# Reading a three-helix minibinder against an SRPBCC protein, one mutation at a time

Our target is an SRPBCC family protein from Sphingomonadales; the sequence shown may be a single domain of it. Proteins of this family share a fold built around a deep pocket.

Target sequence: MAVVTLAERIEAPADAVWDYVCWHGVAKLDQYSGGFFRKIEFQGDEPRVGITKTIYPHDGLPISERLESLDLADRTYRYRLTDVGSLPITDYRGYVRVTPAGPAACHLKIECEFTAVEVSEAEWIETWLAMETQLVTEIRRALAG

The binder is an 81-residue minibinder made of three helices and very rich in arginine.

Starting design: DEDMRRLVREMLRALRRRLRGVPGRNRRRYRDLMKRFIRRLVRDNDDLDEIRRLFRRRIDYVMFLARIFDDDDDRRRRRRR

Co-folded model of the target and the binder:
């Protein structure tokens, strides 16, 4: 089992960044609407521990996520993959937190725990970082304007 | 045997079809990697359904990687603009 973290300072208010990374807000990202993934579908329209969402890749089996903990006051949640689809991992747990750094900036921390299968840990870490770095880049671009 | 030869042909056909969307500069690399993978599957397994399952899982992930790493020209143009 391994852990990889992406931590970035973003020059935007915490609530603005949270709008893009909260449970349902990720659907605003190109990543989930034709970019890396074809689409995303949600169980329900309000975040609640135990609800799921399903990510549909352009190629391969759907990926399912379950919300495991949520603290809206701290802009923090944890989730796990309940179906990894075709990804070469097991026991995947995700973590997202947005922390204010004054009124016009914040820190975004994204993290996963995982076990690699059929690929090295280093290979998965590279893939995960590339994907999550593009997510951060997309958020910065959307909010810079 | 003939069932295994048929499965290998199916996997190679599927591989060619799936890689059509990958830029030519990397298509050969992924094709060669997957052909080596098919060879290992056939060598190490005698269950045709299991071979089919493992192939599908692996080619799906290769296509996922291609979307992350090999679609750079379109992403670079969009980022610059």
């Amino acid at each position: 089992m391994a852990v990889v973290t992406l931590a970035e300072r973003i020059e935007a208010p915490a609530d603005a960044v949270w709008d893009y990374v909260c449970w349902h807000g990720v659907a605003k990202l190109d990543q989930y609407s034709g970019g890396f993934f074809r689409k995303i579908e949600f169980q329900g329209d309000e975040p609640r521990v135990g609800i799921t969402k399903t990510i549909y890749p352009h190629d391969g089996l759907p990926i399912s996520e379950r919300l495991e903990s949520l603290d809206l006051a701290d802009r923090t949640y944890r989730y796990r993959l309940t179906d990894v689809g075709s990804l070469p991992i097991t026991d995947y747990r995700g973590y997202v937190r947005v922390t204010p750094a004054g009124p016009a900036a914040c820190h975004l921390k994204i993290e996963c725990e995982f076990t690699a299968v059929e690929v090295s840990e280093a290979e998965w870490i590279e893939t995960w970082l590339a994907m999550e770095t593009q997510l951060v880049t997309e958020i910065r671009r959307a909010l810079a304007g | 045997d003939e069932d295994m030869r048929r499965l290998v042909r199916e996997m190679l056909r599927a591989l060619r079809r799936r890689l059509r969307g990958v830029p030519g500069r990397n298509r050969r690399r992924y094709r060669d990697l997957m052909k080596r993978f098919i060879r290992r599957l056939v060598r190490d397994n005698d269950d045709l359904d299991e071979i089919r399952r493992l192939f599908r899982r692996r080619i799906d992930y290769v296509m996922f990687l291609a979307r992350i790493f090999d679609d750079d020209d379109d992403r670079r143009r969009r980022r610059r603009r």

No experiment stands behind what follows: the structures are models, and every binding effect is a computed prediction.

In the starting model, the binder's third helix did most of the work. It lay against the target's helical stretch from E123 to Q134 and the loops around F36, D59 and S86. Near the middle of that helix, binder Y61 packed against the target's P88 and V119 and hydrogen-bonded to T127. Binder F64 sat on the target's F37, L87 and T127, and binder F69 on E126, T127 and A130. Around this core came the charges: binder R57 paired with the target's E118, while binder R18 and R67 both reached D59.

In each step, mutations were placed in the best design so far, which I'll call the parent. Try guessing each result before you hear it.

## Step 1: Y61D and M63L

Both mutations fell on helix 3. In the parent, Y61 packed on the target's P88 and V119 and hydrogen-bonded to T127, while M63 packed on D59.

For the Y61D, M63L variant, the predicted binding affinity declined sharply, and the parent stayed. The model gave no trustworthy placement, so there were no new contacts to read. One likely reason is that aspartate, small and charged, could not replace tyrosine's broad ring against proline and valine.

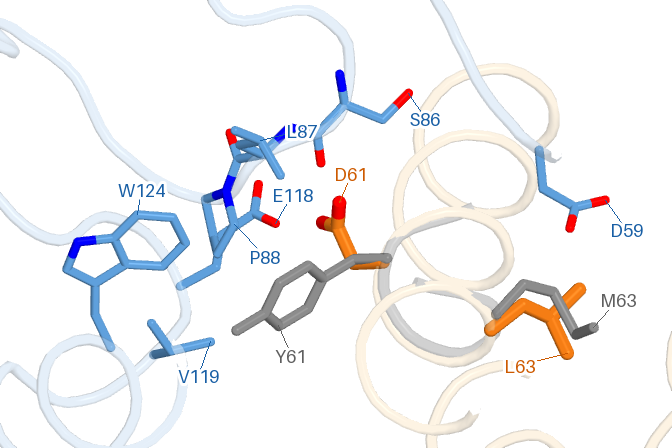
Close-up of Y61D and M63L, with the variant laid onto the earlier design's pose: old side chains gray, new ones orange, and target residues in blue, among them D59, P88, V119 and W124. Only one of the repeated predictions is pictured each time, with dashes for its possible hydrogen bonds; the text counts only contacts that most of the models share.

## Step 2: R57K and R79G

R57 formed a salt bridge with the target's E118 and hydrogen-bonded to the backbone of G85 and L87. R79, near the binder's tail, had no steady contact.

It seemed that R57K and R79G, placed together in the parent, were inconsequential for predicted binding. The parent was kept. K57 now packed on the target's S86, and neighboring R58 picked up a hydrogen bond to the backbone of E118. Lysine kept the positive charge near E118, which may be why the swap was tolerated.

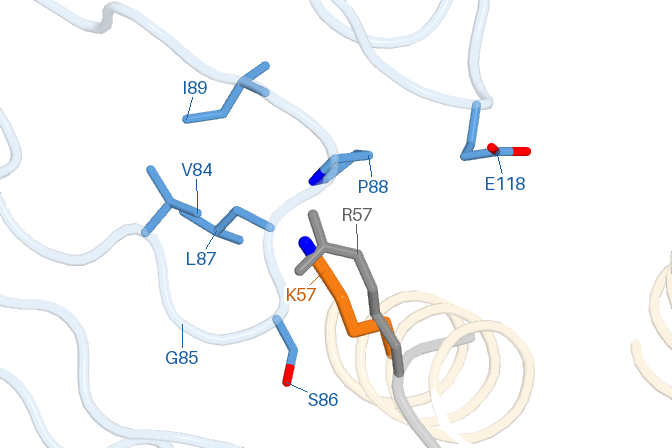
Close-up of R57K, with target residues including G85, S86, L87 and E118.

## Step 3: R57F and Y61Q

The same R57 changed again, this time to phenylalanine, alongside Y61Q. The old pair had supplied the salt bridge to the target's E118 and the packing on P88 and V119.

With R57F and Y61Q, the binder appeared, in the predictions, to bind the target far less tightly, so the parent did not change. The model could not settle on a pose. Phenylalanine has no charge to offer E118, and glutamine has no ring to lay on P88; the pair doesn't tell us which loss mattered more.

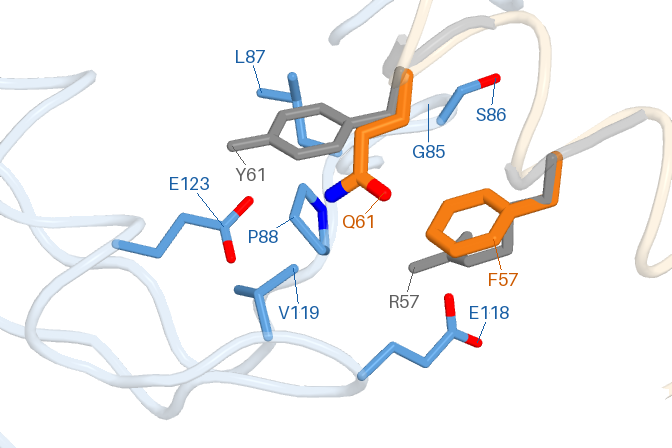
Close-up of Y61Q and R57F, with the variant laid onto the earlier design's pose and target residues including S86, P88, E118 and V119.

## Step 4: G21A and R75D

G21 sat on helix 1 and R75 toward the end of helix 3. Neither held a steady contact with the target.

Applied to the parent, G21A and R75D together were predicted to be binding-neutral, and the parent carried on. Neither new residue made a steady contact either. With nothing touching the target before or after, a flat result is what one would expect.

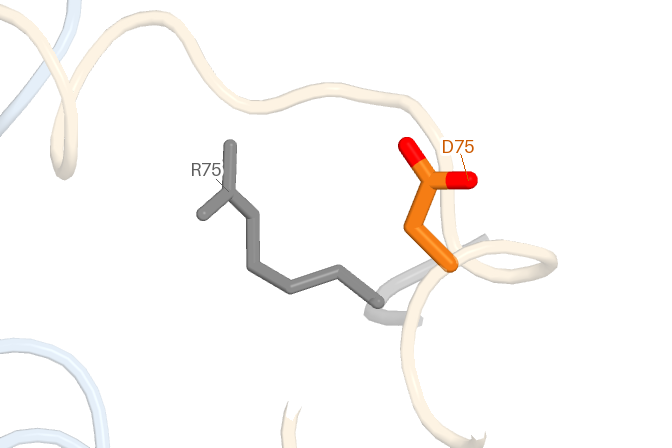
Close-up of R75D, with the old binder laid onto the new pose; no target residue is close enough to be drawn.

## Step 5: R58H and Y61A

R58 only grazed the target's E118 and V119. Its partner in this step was again Y61, with its packing on P88 and V119 and its hydrogen bond to T127.

The R58H, Y61A variant, modelled in complex with the target, was seemingly a weaker binder, and the parent held its place. The whole pose moved. H58 packed on the target's V119 and W124, and A61 on L87 and W124. Binder R36 gained a salt bridge with E123, but R57 lost its bond to the backbone of G85, D60 lost its contacts with S86, and R25 came close to the target's like-charged R141. Alanine's small size probably left the tyrosine's place poorly filled.

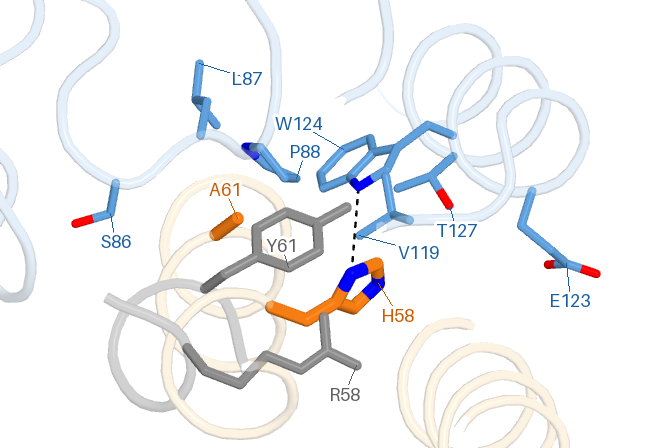
Close-up of Y61A and R58H, with target residues including L87, P88, V119, W124 and T127.

## Step 6: I68V and R79Q

I68 packed on the target's F36. R79 had no steady contact.

If I68V and R79Q were engineered into this binder, the target would be expected to find it an unchanged partner. The parent remained. V68 packed on the target's A130 instead of F36, Q79 made slight contact with T137 and R141, R58 gained a hydrogen bond to the backbone of E118, and D60 packed on D59. Valine is still greasy, only a little smaller, which fits a mild effect.

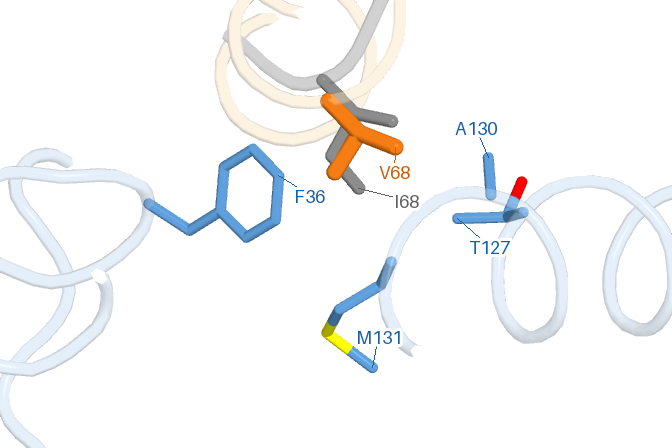
Close-up of I68V, with target residues F36, T127, A130 and M131.

## Step 7: R57Y and D60Y

R57 held its salt bridge with the target's E118 and its backbone hydrogen bonds to G85 and L87. D60 packed on G60 and S86 and hydrogen-bonded to S86.

For the R57Y, D60Y variant, the predicted binding affinity dropped steeply. The parent was unchanged, and no reliable pose emerged. Two charged residues had become bulky, uncharged rings, so crowding and the lost charge near E118 are both plausible, though not separable here.

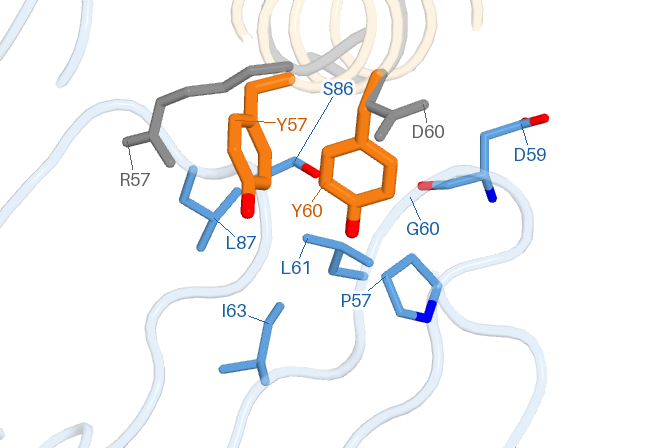
Close-up of R57Y and D60Y, with the variant laid onto the earlier design's pose and target residues including D59, G60, S86 and L87.

## Step 8: R58E and L65Y

R58 lightly touched the target's E118 and V119, and L65 packed on T127.

It seemed that R58E and L65Y, when placed in the parent, were strongly unfavorable to predicted binding, and the parent stood. Once more the model found no convincing pose. A glutamate at 58 would bring a negative charge toward the target's own E118, a likely source of repulsion. What L65Y contributed can't be told.

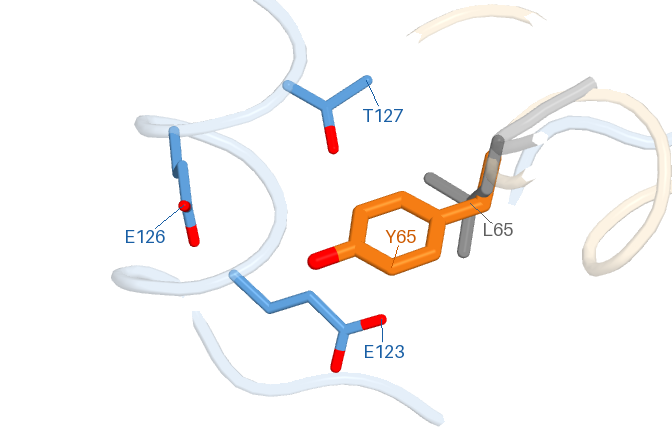
Close-up of L65Y, with the variant laid onto the earlier design's pose and target residues E123, E126 and T127.

## Step 9: M63R and F69Y

M63 packed on the target's D59, while F69 covered E126, T127 and A130.

With M63R and F69Y, the binder appeared to bind the target just as tightly, by prediction, and the parent was retained. R63 kept the packing on D59 and added a salt bridge to it. Y69 kept only A130. Position 63 gained an opposite-charge pairing while position 69 gave up some contact, so the two may have offset each other.

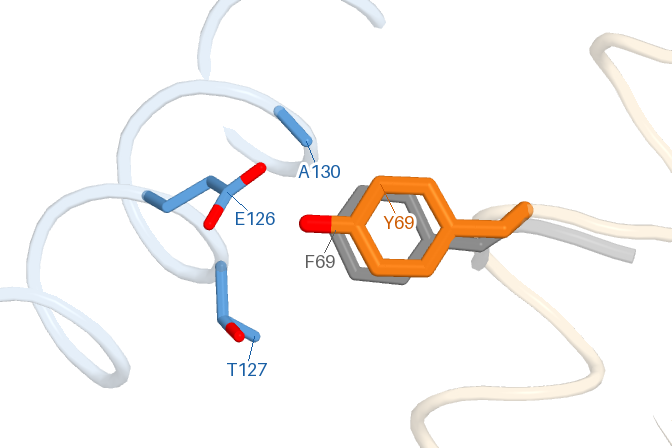
Close-up of F69Y, with target residues E126, T127 and A130.

## Step 10: Y61H and R75I

Y61 still had its packing on the target's P88 and V119 and its hydrogen bond to T127. R75 had no steady contact.

Applied to the parent, Y61H and R75I heavily disfavored binding in the predictions, so the parent went forward as it was. The pose was too uncertain to interpret. Histidine is aromatic but smaller than tyrosine, and perhaps covers less of this surface; the part played by R75I remains open.

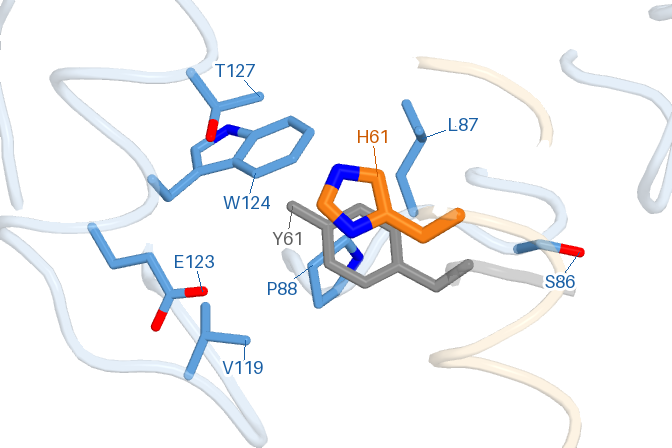
Close-up of Y61H, with target residues including P88, V119, W124 and T127.

## Step 11: Y61R and F69A

Here two aromatic contacts changed at once: Y61, on the target's P88 and V119, and F69, on E126, T127 and A130.

The Y61R, F69A variant, modelled in complex with the target, was seemingly a much weaker binder. The parent persisted, and the model offered no dependable pose. Both rings were gone, and the loss of that greasy surface is the simplest explanation, without dividing the blame.

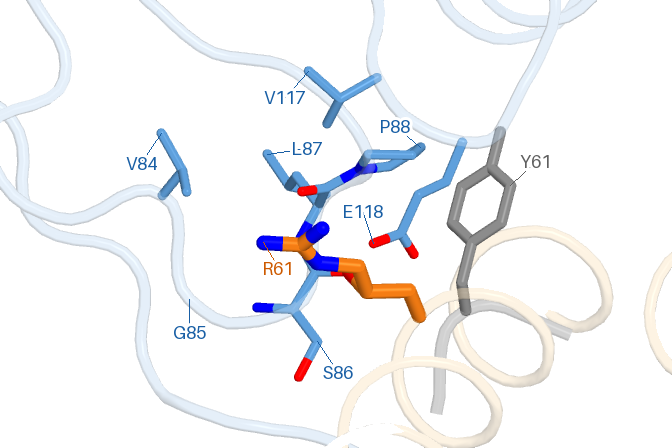
Close-up of Y61R, with target residues including S86, L87, P88 and E118.

## Step 12: F37Y and L54R

Now we move to helix 2. The binder's F37 had no steady contact, and L54, at the start of helix 3, merely brushed the target's E118.

If F37Y and L54R were engineered into this binder, the target would be expected to find it a tighter partner. This variant became the new parent. Y37 packed on the target's E118 and hydrogen-bonded to it, and R54 formed a salt bridge with the same residue. Polar and positive groups suit an acidic side chain, though the pair came together and can't be ranked.

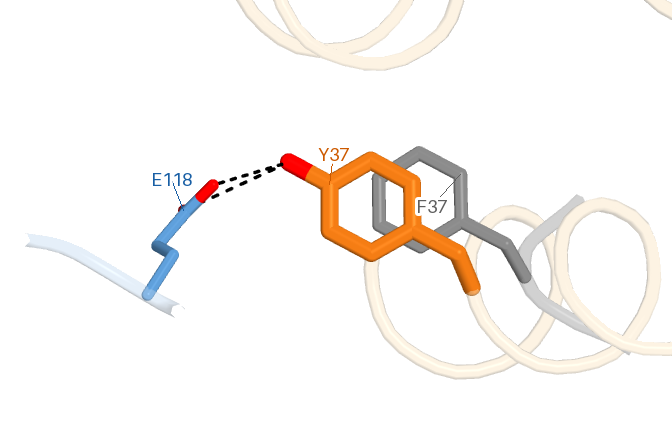
Close-up of F37Y, with target residue E118.

## Step 13: F64S and L65S

In the new parent, F64 packed on the target's F37, L87 and M131, and L65 on T127.

For the F64S, L65S variant, the predicted binding affinity fell by a wide margin, leaving the parent in place. S64 hydrogen-bonded to the backbone of the target's D59, S65 scarcely met T127, and R58 gained a salt bridge with E123. Those polar gains apparently did not repay the loss of two large greasy side chains.

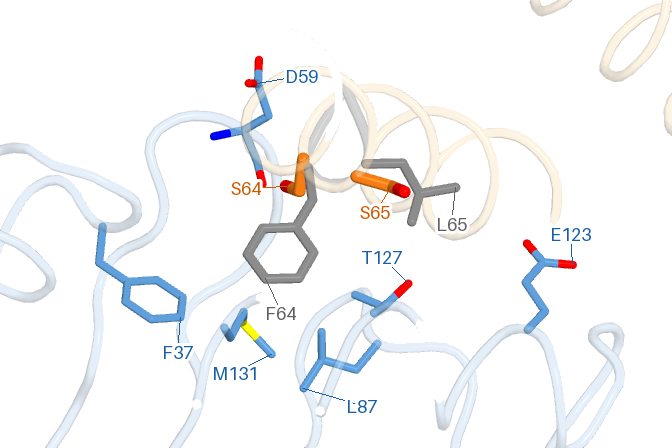
Close-up of F64S and L65S, with target residues including F37, D59, L87, T127 and M131.

## Step 14: R57N and D60Y

R57 now hydrogen-bonded to the backbone of the target's G85. D60 packed on D59, G60 and S86, with a hydrogen bond to S86.

It seemed that R57N and D60Y, placed in the parent, were unfavorable to predicted binding, and the parent was not replaced. N57 made only faint contact with L61 and S86. Y60 kept the packing but lost the hydrogen bond. Fewer polar contacts on this loop probably contributed.

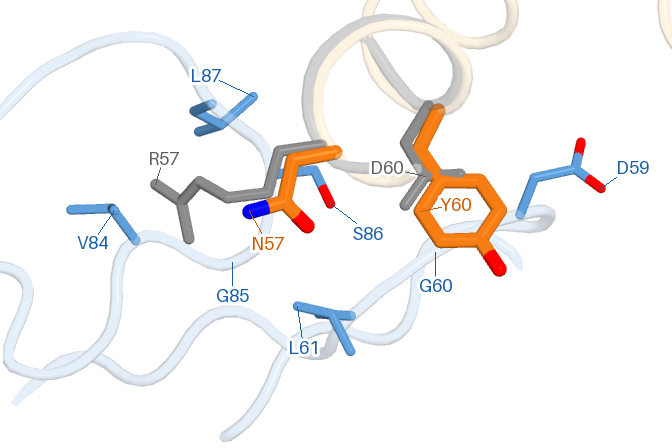
Close-up of D60Y and R57N, with target residues including D59, G60, G85 and S86.

## Step 15: G24P and R75D

G24, on helix 2, had no steady contact; R75 only skimmed the target's Q134.

With G24P and R75D, the binder appeared to bind the target about as tightly as before, by prediction. The parent continued. Neither P24 nor D75 held a steady contact, so little at the interface had changed.

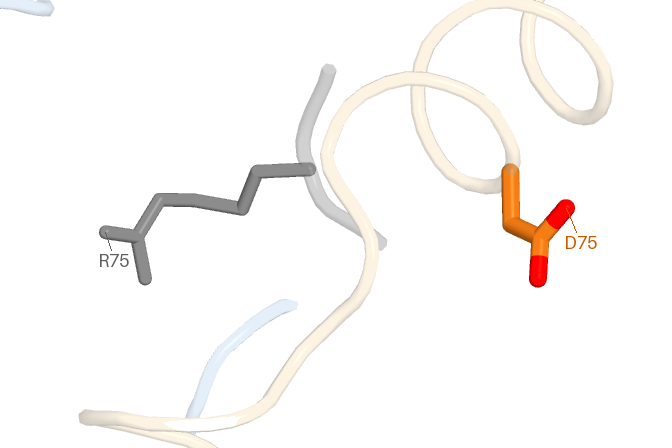
Close-up of R75D, with the old binder laid onto the new pose; no target residue is close enough to be drawn.

## Step 16: Y37N and M63R

Y37 packed on the target's E118 and hydrogen-bonded to it. M63 packed on D59.

Applied to the parent, Y37N and M63R greatly disfavored binding in the predictions, and the parent survived. R63 again made a salt bridge with D59, and R29 gained one with E126, but N37 hardly reached E118. M63R had been part of a neutral pair in step 9, so the shorter, ringless asparagine is the likelier culprit, though not a proven one.

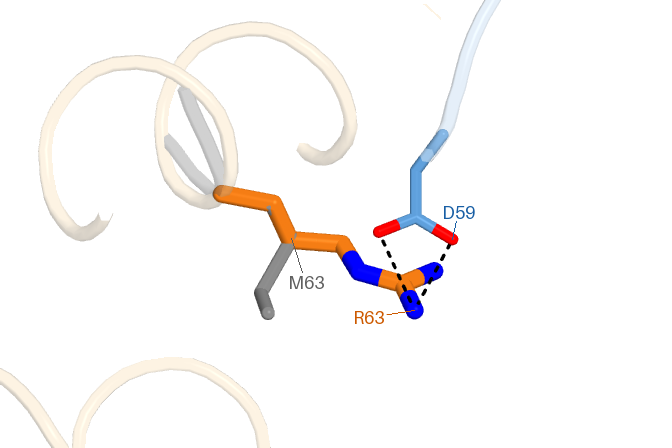
Close-up of M63R, with target residue D59.

## Step 17: L65K and D71M

L65 packed on the target's T127, and D71 had no steady contact.

The L65K, D71M variant, modelled in complex with the target, was seemingly a stronger binder, and it became the parent. K65 packed on E123 and formed a salt bridge with it, while M71 packed on G35 and F36. Y61 gained packing and a hydrogen bond at E123, F64 packed on T127, and Y37 lost its packing on E118. A positive charge facing E123 and a greasy chain facing F36 both make sense, but their shares are unknown.

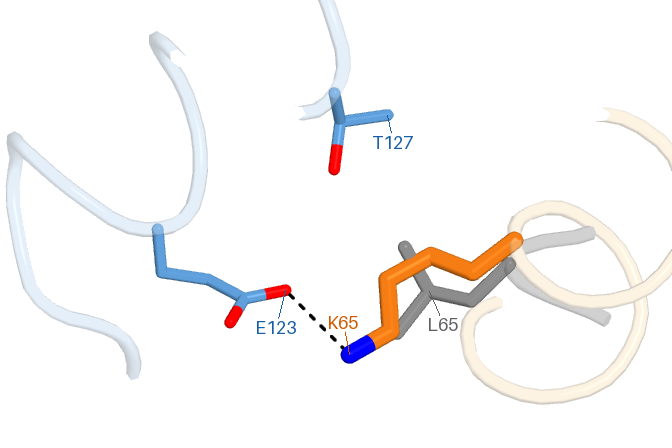
Close-up of L65K, with target residues E123 and T127.

## Step 18: Y61T and I68F

In this parent, Y61 packed on the target's P88, E123 and W124 and hydrogen-bonded to E123 and T127. I68 packed on F36.

If Y61T and I68F were engineered into this binder, the target would be expected to find it a far looser partner, so the parent was kept. The pose shifted. T61 still packed on P88 and W124 and hydrogen-bonded to the backbone of S86, and F68 spread over F36, F37, M131, Q134 and L135. Yet Y37 and R54 both lost their bonds to E118. The larger phenylalanine may have helped push the binder out of place.

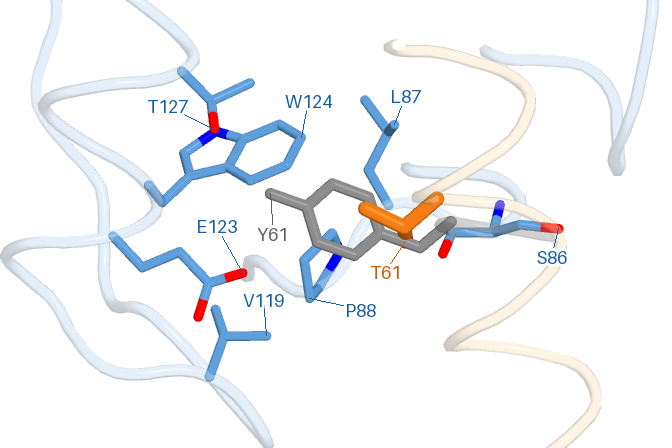
Close-up of Y61T, with target residues including S86, P88, E123, W124 and T127.

## Step 19: F55M and R57K

F55 had no steady contact, and R57 now only grazed the target's S86 and L87.

For the F55M, R57K variant, the predicted binding affinity improved, and the variant replaced the parent. K57 packed on S86, while M55 still had no steady contact. Y37 moved its hydrogen bond from E118 to E123 and packed on V119, R58 hydrogen-bonded to the backbone of S86, and Y61 lost its bond to E123. These mixed changes do not clearly explain the gain.

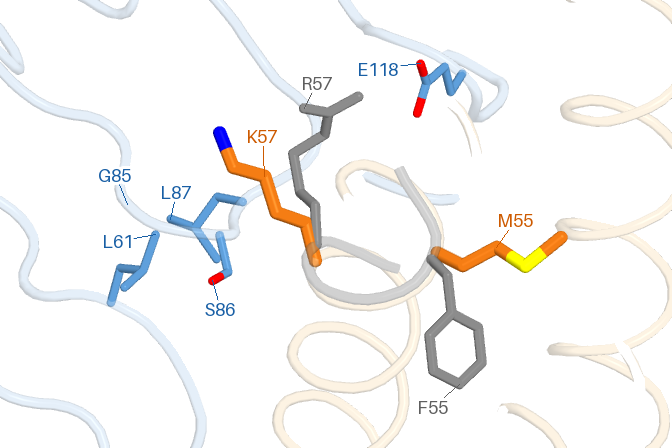
Close-up of R57K and F55M, with target residues including G85, S86, L87 and E118.

## The design after the last step

That last variant was the best of the whole run, and it was predicted to bind far better than the starting design. It carries F37Y, L54R, F55M, R57K, L65K and D71M.

Final design: DEDMRRLVREMLRALRRRLRGVPGRNRRRYRDLMKRYIRRLVRDNDDLDEIRRRMRKRIDYVMFKARIFDMDDDRRRRRRR

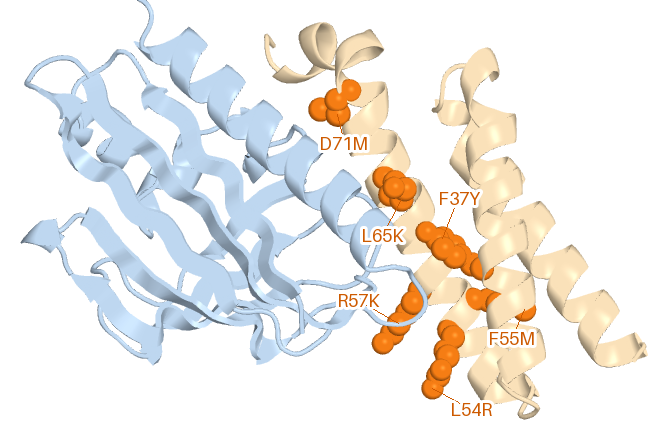
The whole final complex, with the target pale blue, the binder pale orange, and the side chains that differ from the start shown as orange spheres.

## What this target wants from a binder

The predictions favor a large aromatic at the center of helix 3. Aspartate, glutamine, alanine, histidine, arginine and threonine all replaced Y61, and every variant was predicted to be weaker. Each carried a second mutation, but the pattern is consistent: keep the tyrosine over P88 and its neighbors.

Around it, they favor greasy side chains where the target is greasy. F64 belongs on the target's F37 and L87; its one replacement, by serine, came in a much weaker pair. At 68, valine was tolerated, while phenylalanine appeared only in a failing pair. At 69, tyrosine was tolerated, and alanine likewise failed only in company. Methionine at 71 came with a gain.

The target's acidic residues call for positive or hydrogen-bonding partners: R54 and R58 for E118, K65 and Y37 for E123, and R18 and R67 for D59, although R18 and R67 were never varied. Position 57 accepted lysine twice, but phenylalanine, tyrosine and asparagine all came in weaker pairs. D60 is best left alone, since tyrosine there was part of two losses. Arginine at 63 reached D59 without bringing a predicted gain.

What to avoid, then, is a negative charge at 58, small polar residues in the greasy core, and any trade of Y61. Positions that stay clear of the target, such as 21, 24 and 79, were forgiving in the pairs tried, and so was aspartate at 75; they offer freedom, but little leverage.